The starting design is a 93-residue minibinder that lays two helices against a plasmid mobilization protein from Lacrimispora, possibly just one domain of that protein.

Target: MQIQPISVRLTEDELLRLDFEAKKANLSRSEYIRKNLFNNAVQIVYMGEEFYQSLRAIDWAIKEVERNTPKVDCSKIREEVVKACQLFNY

Starting design: DDDDDDDDDDDDQDELLIFLLLFIAAQLLKLFEFAVENNFNPREIRIFFRIVEAFLELLFQAGGFSISRDDYRRLRRNARSFRRRIRRLLRRQ

Co-folded model of the target and the binder:
Amino acid sequence: MQIQPISVRLTEDELLRLDFEAKKANLSRSEYIRKNLFNNAVQIVYMGEEFYQSLRAIDWAIKEVERNTPKVDCSKIREEVVKACQLFNY
Amino acid sequence: DDDDDDDDDDDDQDELLIFLLLFIAAQLLKLFEFAVENNFNPREIRIFFRIVEAFLELLFQAGGFSISRDDYRRLRRNARSFRRRIRRLLRRQ
């Protein structure tokens, strides 16, 4: 696998705008550039597999708590975990 | 001398609930350590903060059920310590 760096010259104003927009979107400069280069085409989430597996493990554990302890309301933590999965997929 | 079968079910449910809560806490710690090592931005870190807050609410509910007060206090203390570590990270960024 070969990763080729690309160099681009930006004016000072262009760089400030890029950093402002990346910060506004809560993305690093590199992530923002990659996401926008292809006009929101299919994005590969580069979060590590270990990170994603831990989120899924938490989701599994919440479901087991609900199944085995039905008086406990897990709706709030389930909602937050689902939001995290959705945000980190993109 | 032999009427204890129904009491064993409650003990098994308590142990399973404690295991699942400890498992969730361990996974949250792994996620936080990953986020720090990969320089997640404050918005991404705040998501873990919200999950930890929801986990503390879950622990509060579980403390009213069939777990021991010592196990509940330990889990709550660990979750509050985790929340403090997240707050410190958010202040540095």
């Amino acid at each position: 696998m070969q990763i080729q760096p690309i160099s681009v010259r930006l004016t000072e104003d262009e760089l400030l705008r890029l950093d402002f927009e990346a910060k506004k979107a809560n993305l690093s400069r590199s992530e923002y550039i990659r996401k926008n280069l292809f006009n929101n085409a299919v994005q590969i989430v580069y979060m590590g597999e270990e990170f994603y597996q831990s989120l899924r493990a938490i989701d599994w554990a919440i479901k087991e708590v609900e199944r085995n302890t039905p008086k406990v309301d897990c709706s709030k933590i389930r909602e937050e975990v689902v939001k995290a999965c959705q945000l980190f997929n993109y | 001398d032999d009427d204890d079968d129904d009491d064993d079910d409650d003990d098994d449910q308590d142990e399973l609930l404690i295991f699942l809560l400890l498992f969730i806490a361990a996974q949250l710690l792994k996620l936080f350590e990953f986020a720090v090592e990969n320089n997640f931005n404050p918005r991404e870190i705040r998501i873990f903060f919200r999950i930890v807050e929801a986990f503390l609410e879950l622990l509060f509910q579980a403390g009213g059920f069939s777990i021991s007060r010592d196990d509940y206090r330990r889990l709550r203390r660990n979750a509050r310590s985790f929340r403090r570590r997240i707050r410190r990270l958010l202040r540095r960024q």

The binder's first helix runs along the target's helix from Phe51 to Asn68. Its second follows the target from Phe88 back to Lys76 and on to the loop around Val72. All structures and outcomes here come from model predictions, and none from experiment.

Each mutant is compared with the parent, the best design so far. Edited residues always belong to the binder.

## Mutant 1: positions 50 and 61

Arg50 lies against the target's Glu80, near the like-charged Lys83. Gln61 touches the target's Val72 and hydrogen-bonds to the backbone of Asp73. Are lysine in place of Arg50 and tyrosine in place of Gln61 expected to increase affinity?

Prediction: No, a large decrease is expected. The mutant finds no reliable placement on the target. Tyrosine may be unable to copy glutamine's backbone bond, though the lysine could also be responsible.

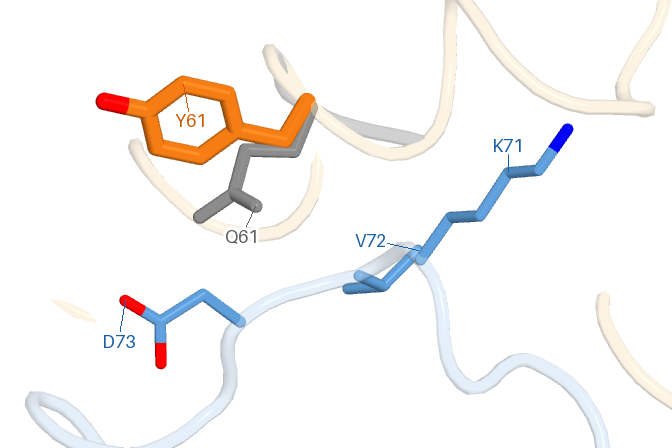
Tyrosine in place of Gln61, overlaid on the parent's pose by the target's Lys71, Val72 and Asp73, with old side chains grey, new ones orange and target residues blue. The close-ups each come from a single predicted structure, whose polar contacts are dashed; the description keeps to bonds found in a majority of the models.

## Mutant 2: positions 28 and 61

Leu28 rests on the target's Ile58, and Gln61 holds the loop at Val72 and Asp73. Do asparagine in place of Leu28 and arginine in place of Gln61 favour binding or disfavour it?

Prediction: They disfavour it. Asn28 only grazes Ile58, and Arg61 brushes Asp73 without the backbone bond. Either loss could explain the decline.

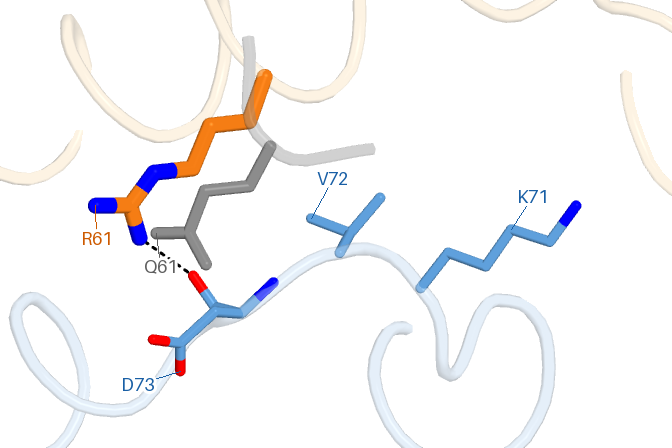
Arginine in place of Gln61, near the target's Lys71, Val72 and Asp73.

## Mutant 3: positions 24 and 58

Ile24 sits on the target's Ala61, and Leu58 nestles among its Val72, Cys74 and Ile77. Give a verdict on glutamate in place of Ile24 with isoleucine in place of Leu58: tighter, looser or the same binding?

Prediction: Much looser, with no dependable pose. Burying a charge against alanine is probably costly, and isoleucine, branching nearer the backbone, may fit leucine's niche poorly.

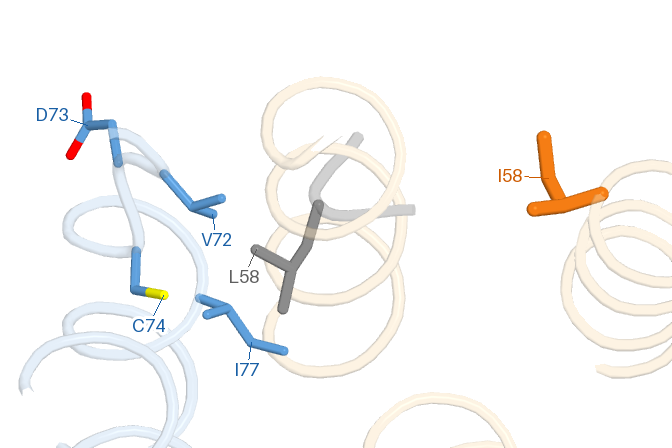
Isoleucine in place of Leu58, overlaid on the parent's pose by the target's Val72, Cys74 and Ile77.

## Mutant 4: positions 24 and 61

Ile24 covers the target's Ala61, while Gln61 bonds to the backbone of its Asp73. Sort tryptophan in place of Ile24 with methionine in place of Gln61 into a bin: stronger binder, weaker binder or no change.

Prediction: A far weaker binder, whose position cannot be settled. Tryptophan may be too bulky for this spot, and methionine lacks the amide that makes glutamine's bond.

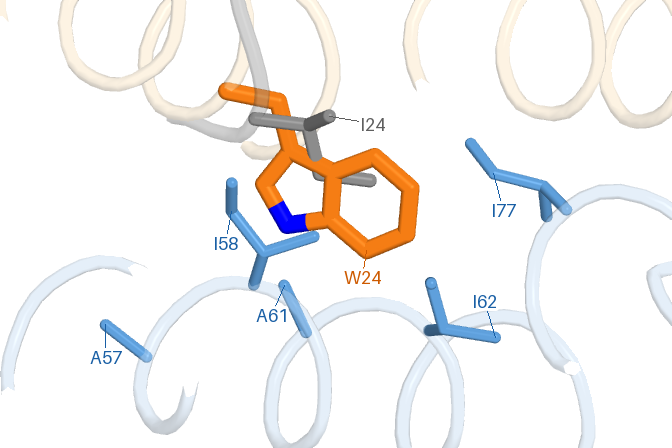
Tryptophan in place of Ile24, overlaid on the parent's pose by the target's Ile58, Ala61 and Ile62.

## Mutant 5: positions 24 and 51

Ile24 meets the target's Ala61, and Ile51 leans on its Glu80 and Val81. If we introduced tyrosine in place of Ile24 and lysine in place of Ile51, should the binder improve?

Prediction: No, expect a steep decline. No convincing complex forms. Position 24 may want a compact nonpolar residue, although it never changes alone, and lysine brings charge beside the greasy Val81.

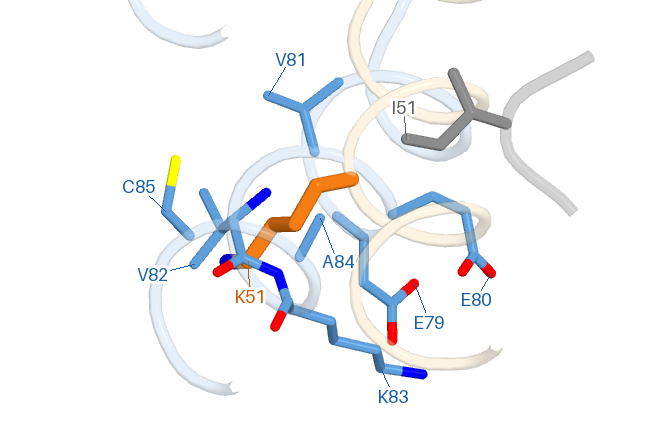
Lysine in place of Ile51, overlaid on the parent's pose by the target's Glu80, Val81 and Ala84.

## Mutant 6: positions 20 and 61

Leu20 spans the target's Trp60, Ala61, Glu64 and Val65, and Gln61 reaches its Val72 and Asp73. Do valine in place of Leu20 and tyrosine in place of Gln61 reduce affinity?

Prediction: Yes, sharply, and the pose becomes uncertain. Valine may be too short to cover leucine's patch. Tyr61 also appears in mutant 1, which makes it a suspect without isolating it.

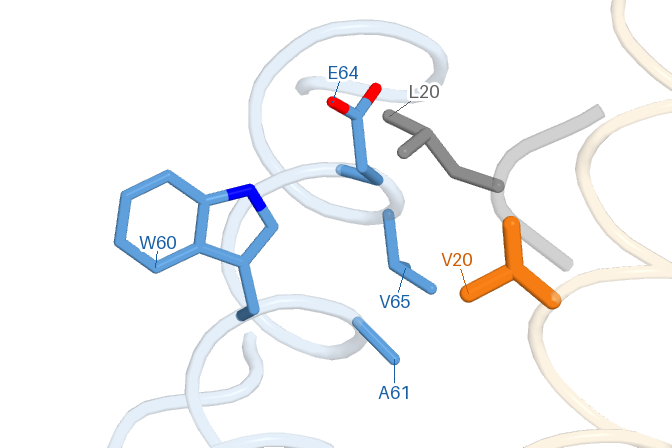
Valine in place of Leu20, with the target's Trp60, Ala61, Glu64 and Val65.

## Mutant 7: positions 31 and 58

Leu31 contacts the target's Phe51, Ser54 and Leu55, and Leu58 its Val72, Cys74 and Ile77. Are valine in place of Leu31 and phenylalanine in place of Leu58 expected to increase affinity?

Prediction: No, a decrease is expected. Val31 keeps leucine's partners, but Phe58 trades Ile77 for Val65, and the binder's Gln61 no longer lies against Asp73. The ring, which seems to unsettle the loop contacts, is the likelier cause.

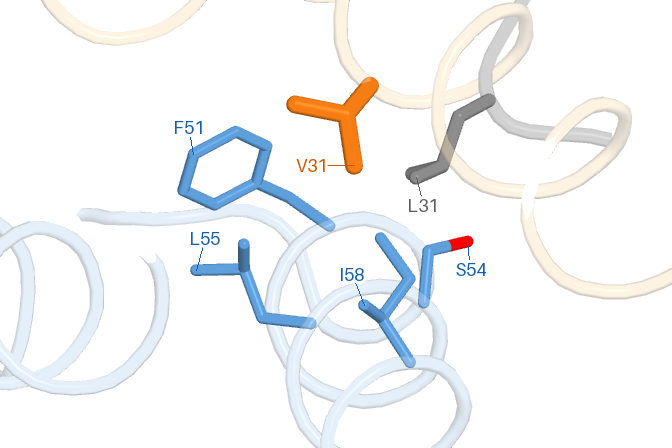
Valine in place of Leu31, with the target's Phe51, Ser54, Leu55 and Ile58.

## Mutant 8: positions 31 and 41

Leu31 touches the target's Phe51, Ser54 and Leu55. Asn41, in the binder's connecting loop, has no lasting target contact. Do alanine in place of Leu31 and serine in place of Asn41 favour binding or disfavour it?

Prediction: Neither, it seems. Ala31 retains only Phe51, and Ser41 stays clear of the target. Leucine's extra reach appears dispensable.

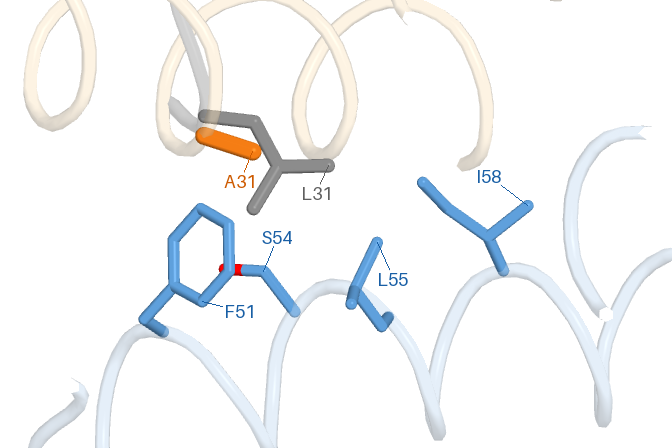
Alanine in place of Leu31, with the target's Phe51, Ser54, Leu55 and Ile58.

## Mutant 9: positions 31 and 43

The parent still has Leu31 on the target's Phe51, Ser54 and Leu55, while Arg43 has no steady partner there. What is the verdict on arginine in place of Leu31 with valine in place of Arg43: tighter, looser or the same?

Prediction: Looser. Arg31 touches only Phe51, Val43 stays free, and the binder shifts. Despite new contacts elsewhere, its Phe34 and Phe40 leave the target's Phe51, and Phe40 also leaves Phe88. A long, charged side chain may disrupt this aromatic cluster.

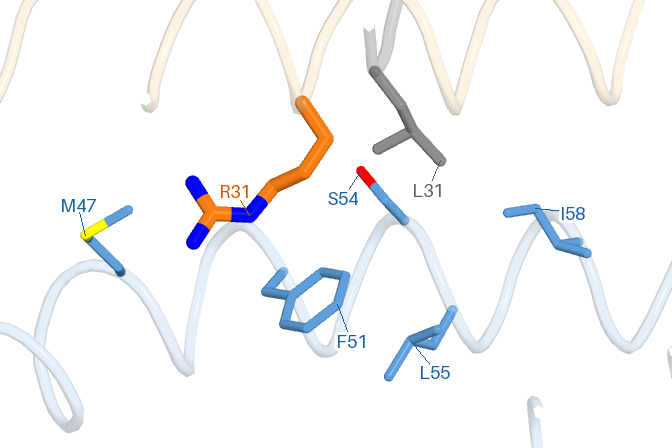
Arginine in place of Leu31, with the target's Met47, Phe51, Ser54 and Leu55.

## Mutant 10: positions 27 and 62

Gln27 hydrogen-bonds to the target's Ser54 and lies over Ala57 and Ile58. Ala62 makes no consistent contact. Where do asparagine in place of Gln27 and valine in place of Ala62 belong: stronger binder, weaker binder or no change?

Prediction: Stronger binder, and both edits enter the parent. Asn27 keeps the bond and touches Ser54 and Ile58, Val62 grazes the target's Val72, and the binder's Leu31 now reaches Ile58. The shorter amide may let the helices sit closer, but valine could share the credit.

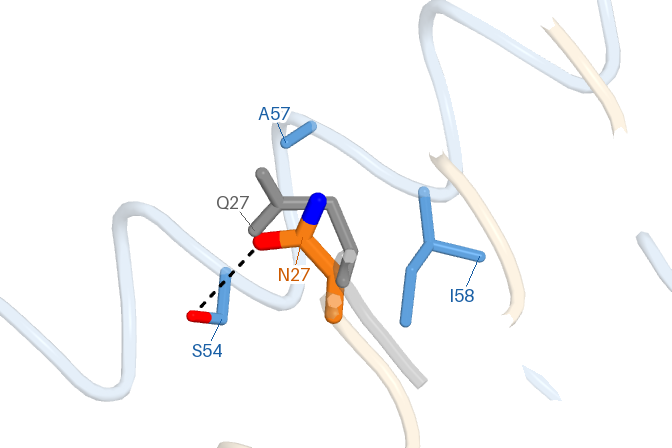
Asparagine in place of Gln27, with the target's Ser54, Ala57 and Ile58.

## Mutant 11: positions 41 and 51

Asn41 remains off the interface, and Ile51 rests on the target's Glu80 and Val81. Should we expect improvement from serine in place of Asn41 and valine in place of Ile51?

Prediction: No, expect no meaningful change, so the parent stays. Ser41 finds no partner, and Val51 keeps Glu80 but loses Val81. Elsewhere the binder's Asn38 gains Met47 and its Ile47 loses Phe88. A slightly smaller nonpolar residue seems acceptable at 51.

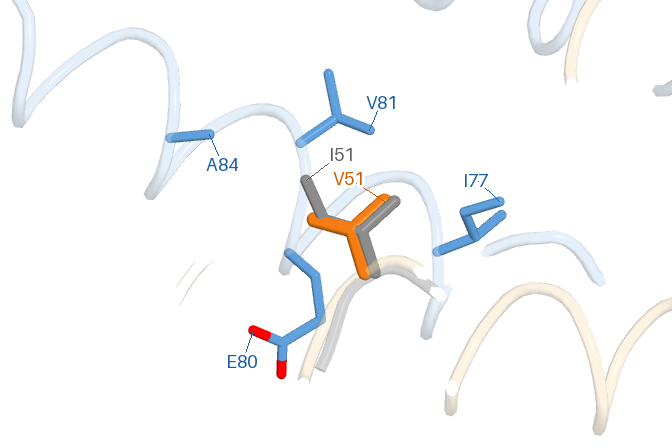
Valine in place of Ile51, with the target's Ile77, Glu80, Val81 and Ala84.

## Mutant 12: positions 50 and 58

In this parent Arg50 touches the target's Glu80, and Leu58 its Cys74 and Ile77. Do lysine in place of Arg50 and glutamate in place of Leu58 reduce affinity?

Prediction: Yes, greatly, leaving no trustworthy pose. A carboxylate probably suits that nonpolar niche badly. Lys50 is shared with mutant 1, however, so it cannot be assumed harmless.

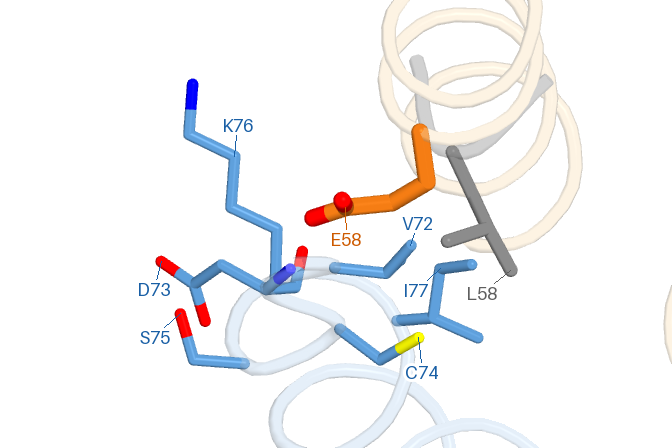
Glutamate in place of Leu58, with the target's Val72, Cys74 and Ile77.

## Mutant 13: positions 31 and 37

Leu31 now contacts the target's Phe51, Ser54, Leu55 and Ile58, while Glu37 has no regular partner. Are alanine in place of Leu31 and arginine in place of Glu37 expected to increase affinity?

Prediction: Yes, an increase is expected, and this mutant becomes the parent. Ala31 keeps just Phe51, and Arg37 skims the target's Glu50. The binder's Phe65 gains Thr69, while its Asn27 loses the Ser54 bond. Since Ala31 brings no gain in mutant 8, reversing the charge near Glu50 may be what helps, though the parents differ.

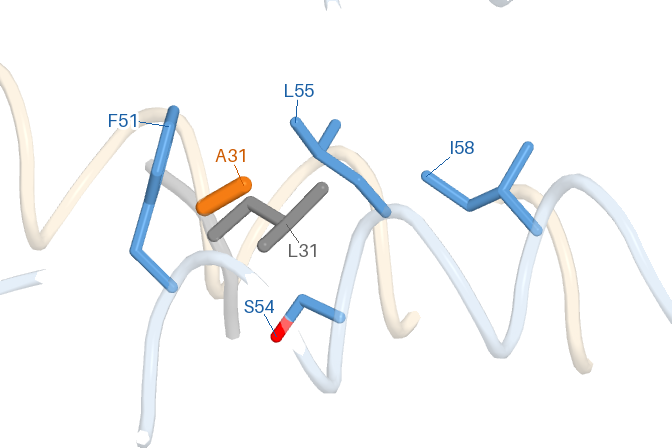
Alanine in place of Leu31, with the target's Phe51, Ser54, Leu55 and Ile58.

## Mutant 14: positions 27 and 51

Asn27 lies on the target's Ser54 and Ile58, and Ile51 on its Glu80 and Val81. Does phenylalanine in place of both Asn27 and Ile51 favour binding or disfavour it?

Prediction: It strongly disfavours it, and the binder has no clear resting place. Where helices meet closely, either ring could wedge them apart.

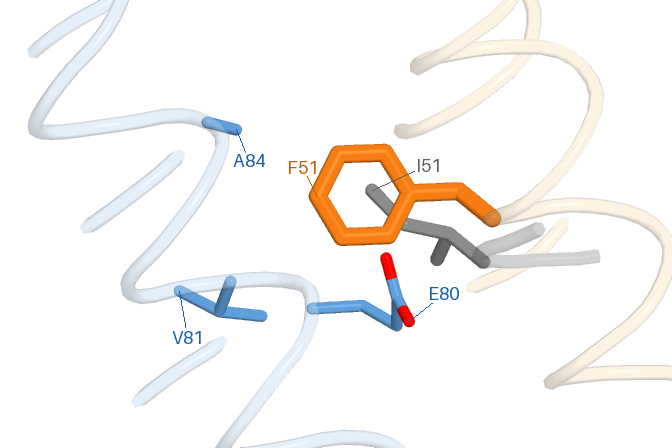
Phenylalanine in place of Ile51, with the target's Glu80, Val81 and Ala84.

## Mutant 15: positions 47 and 54

Ile47 touches the target's Ala84, Leu87 and Phe88, and Ala54 its Lys76 and Ile77. Is binding tighter, looser or the same with glutamine in place of Ile47 and isoleucine in place of Ala54?

Prediction: Much looser. Gln47 keeps Ala84 and hydrogen-bonds to Glu80, which Ile54 also reaches and the binder's Arg50 engages in a salt bridge. Yet the binder's Glu57 loses Lys76 and its Leu58 loses Ile77. Extra bulk at 54 may prop the helix away, or glutamine may be too polar for its site.

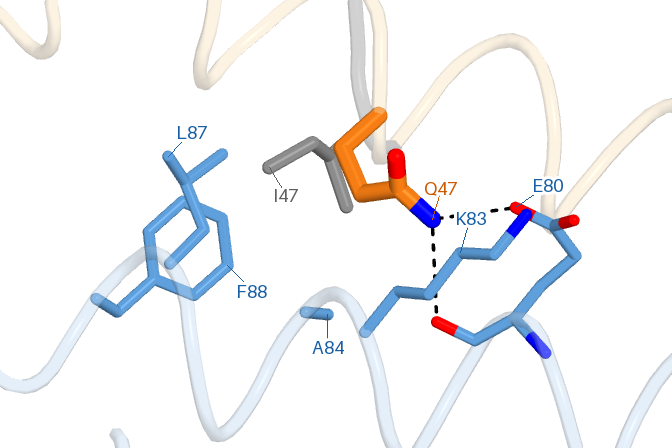
Glutamine in place of Ile47, with the parent overlaid on the new pose, by the target's Glu80, Ala84, Leu87 and Phe88.

## Mutant 16: positions 34 and 47

Phe34 meets the target's Met47 and Phe51, and Ile47 its Ala84, Leu87 and Phe88. Which bin takes tyrosine in place of Phe34 with alanine in place of Ile47: stronger binder, weaker binder or no change?

Prediction: Stronger binder, and both edits are kept. Tyr34 adds the target's Gly48. Ala47 touches only Ala84, but the binder's Arg43 and Glu44 reach Leu87, and its Arg50 forms a salt bridge with Glu80. Alanine may let the helix settle closer, although tyrosine's wider coverage could matter too.

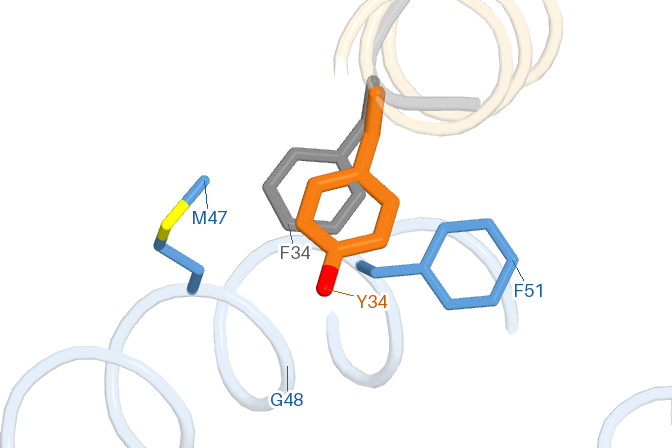
Tyrosine in place of Phe34, with the parent overlaid on the new pose, by the target's Met47, Gly48 and Phe51.

## Mutant 17: positions 13 and 43

Gln13 has no persistent target contact, and Arg43 now lies against the target's Leu87. With glutamate in place of both Gln13 and Arg43, should the binder improve?

Prediction: No, expect little change, and the parent stands. Glu13 stays free, and Glu43 only brushes Leu87. These peripheral positions seem tolerant of negative charge.

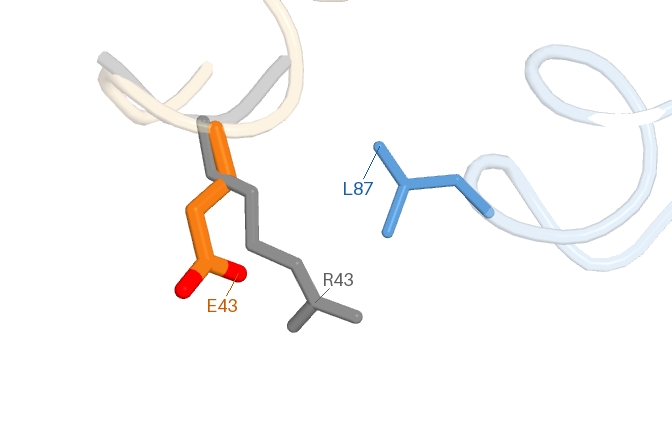
Glutamate in place of Arg43, beside the target's Leu87.

## Mutant 18: positions 13 and 53

Neither Gln13 nor Glu53 holds a steady contact with the target. Do glutamate in place of Gln13 and alanine in place of Glu53 reduce affinity?

Prediction: Yes, severely. Neither new residue engages the target, but the binder's Ala47 loses Ala84, its Phe48 loses Phe88, and its Ile24 moves from Ile62 to Ile58. Glu13 is tolerated in mutant 17, which points to Ala53, though the contacts do not explain how it acts.

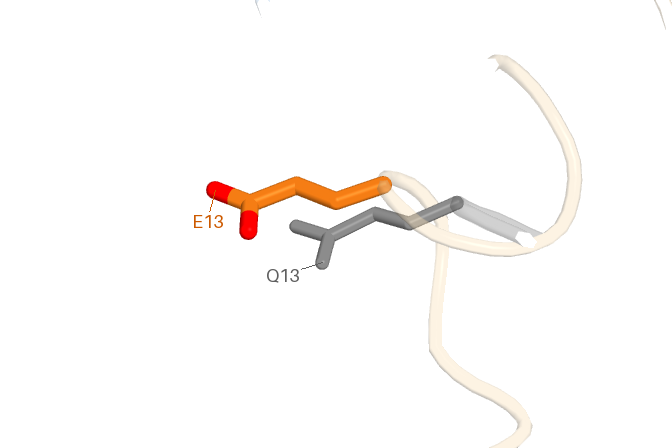
Glutamate in place of Gln13, with no target residue near enough to draw.

## What the target wants

The best design is mutant 16, carrying Asn27, Ala31, Tyr34, Arg37, Ala47 and Val62. It is predicted to bind far better than the start, with a confidently modelled interface.

Final design: DDDDDDDDDDDDQDELLIFLLLFIAANLLKAFEYAVRNNFNPREIRAFFRIVEAFLELLFQVGGFSISRDDYRRLRRNARSFRRRIRRLLRRQ

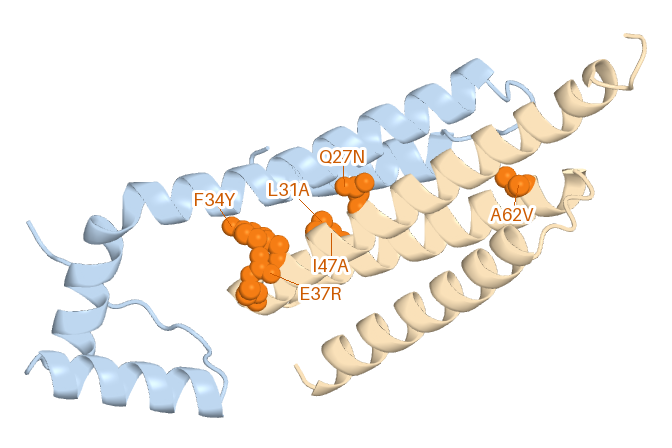
The final complex, with the target pale blue, the binder pale orange and side chains that differ from the start as orange spheres.

The predictions favour closely fitted, mostly nonpolar surfaces. On the binder's first helix, Leu20, Phe23, Ile24 and Leu28 cover the target from Ala57 to Val65. The binder's Tyr34, Phe40 and Phe48 form an aromatic cluster with the target's Phe51 and Phe88. The second helix needs a compact aliphatic residue at 51 and appears to prefer leucine at 58. Small residues suit 27, 31, 47 and 54.

Among polar residues, the predictions favour keeping Gln61 for the backbone of the target's Asp73, Arg50 for its Glu80 and Arg37 near its Glu50, along with Glu53 despite its lack of direct contact. They discourage large rings at 24, 27, 51, 58 and 61, and charges at 24, 31, 51 and 58. Because the edits come in pairs, each single-position preference remains an inference.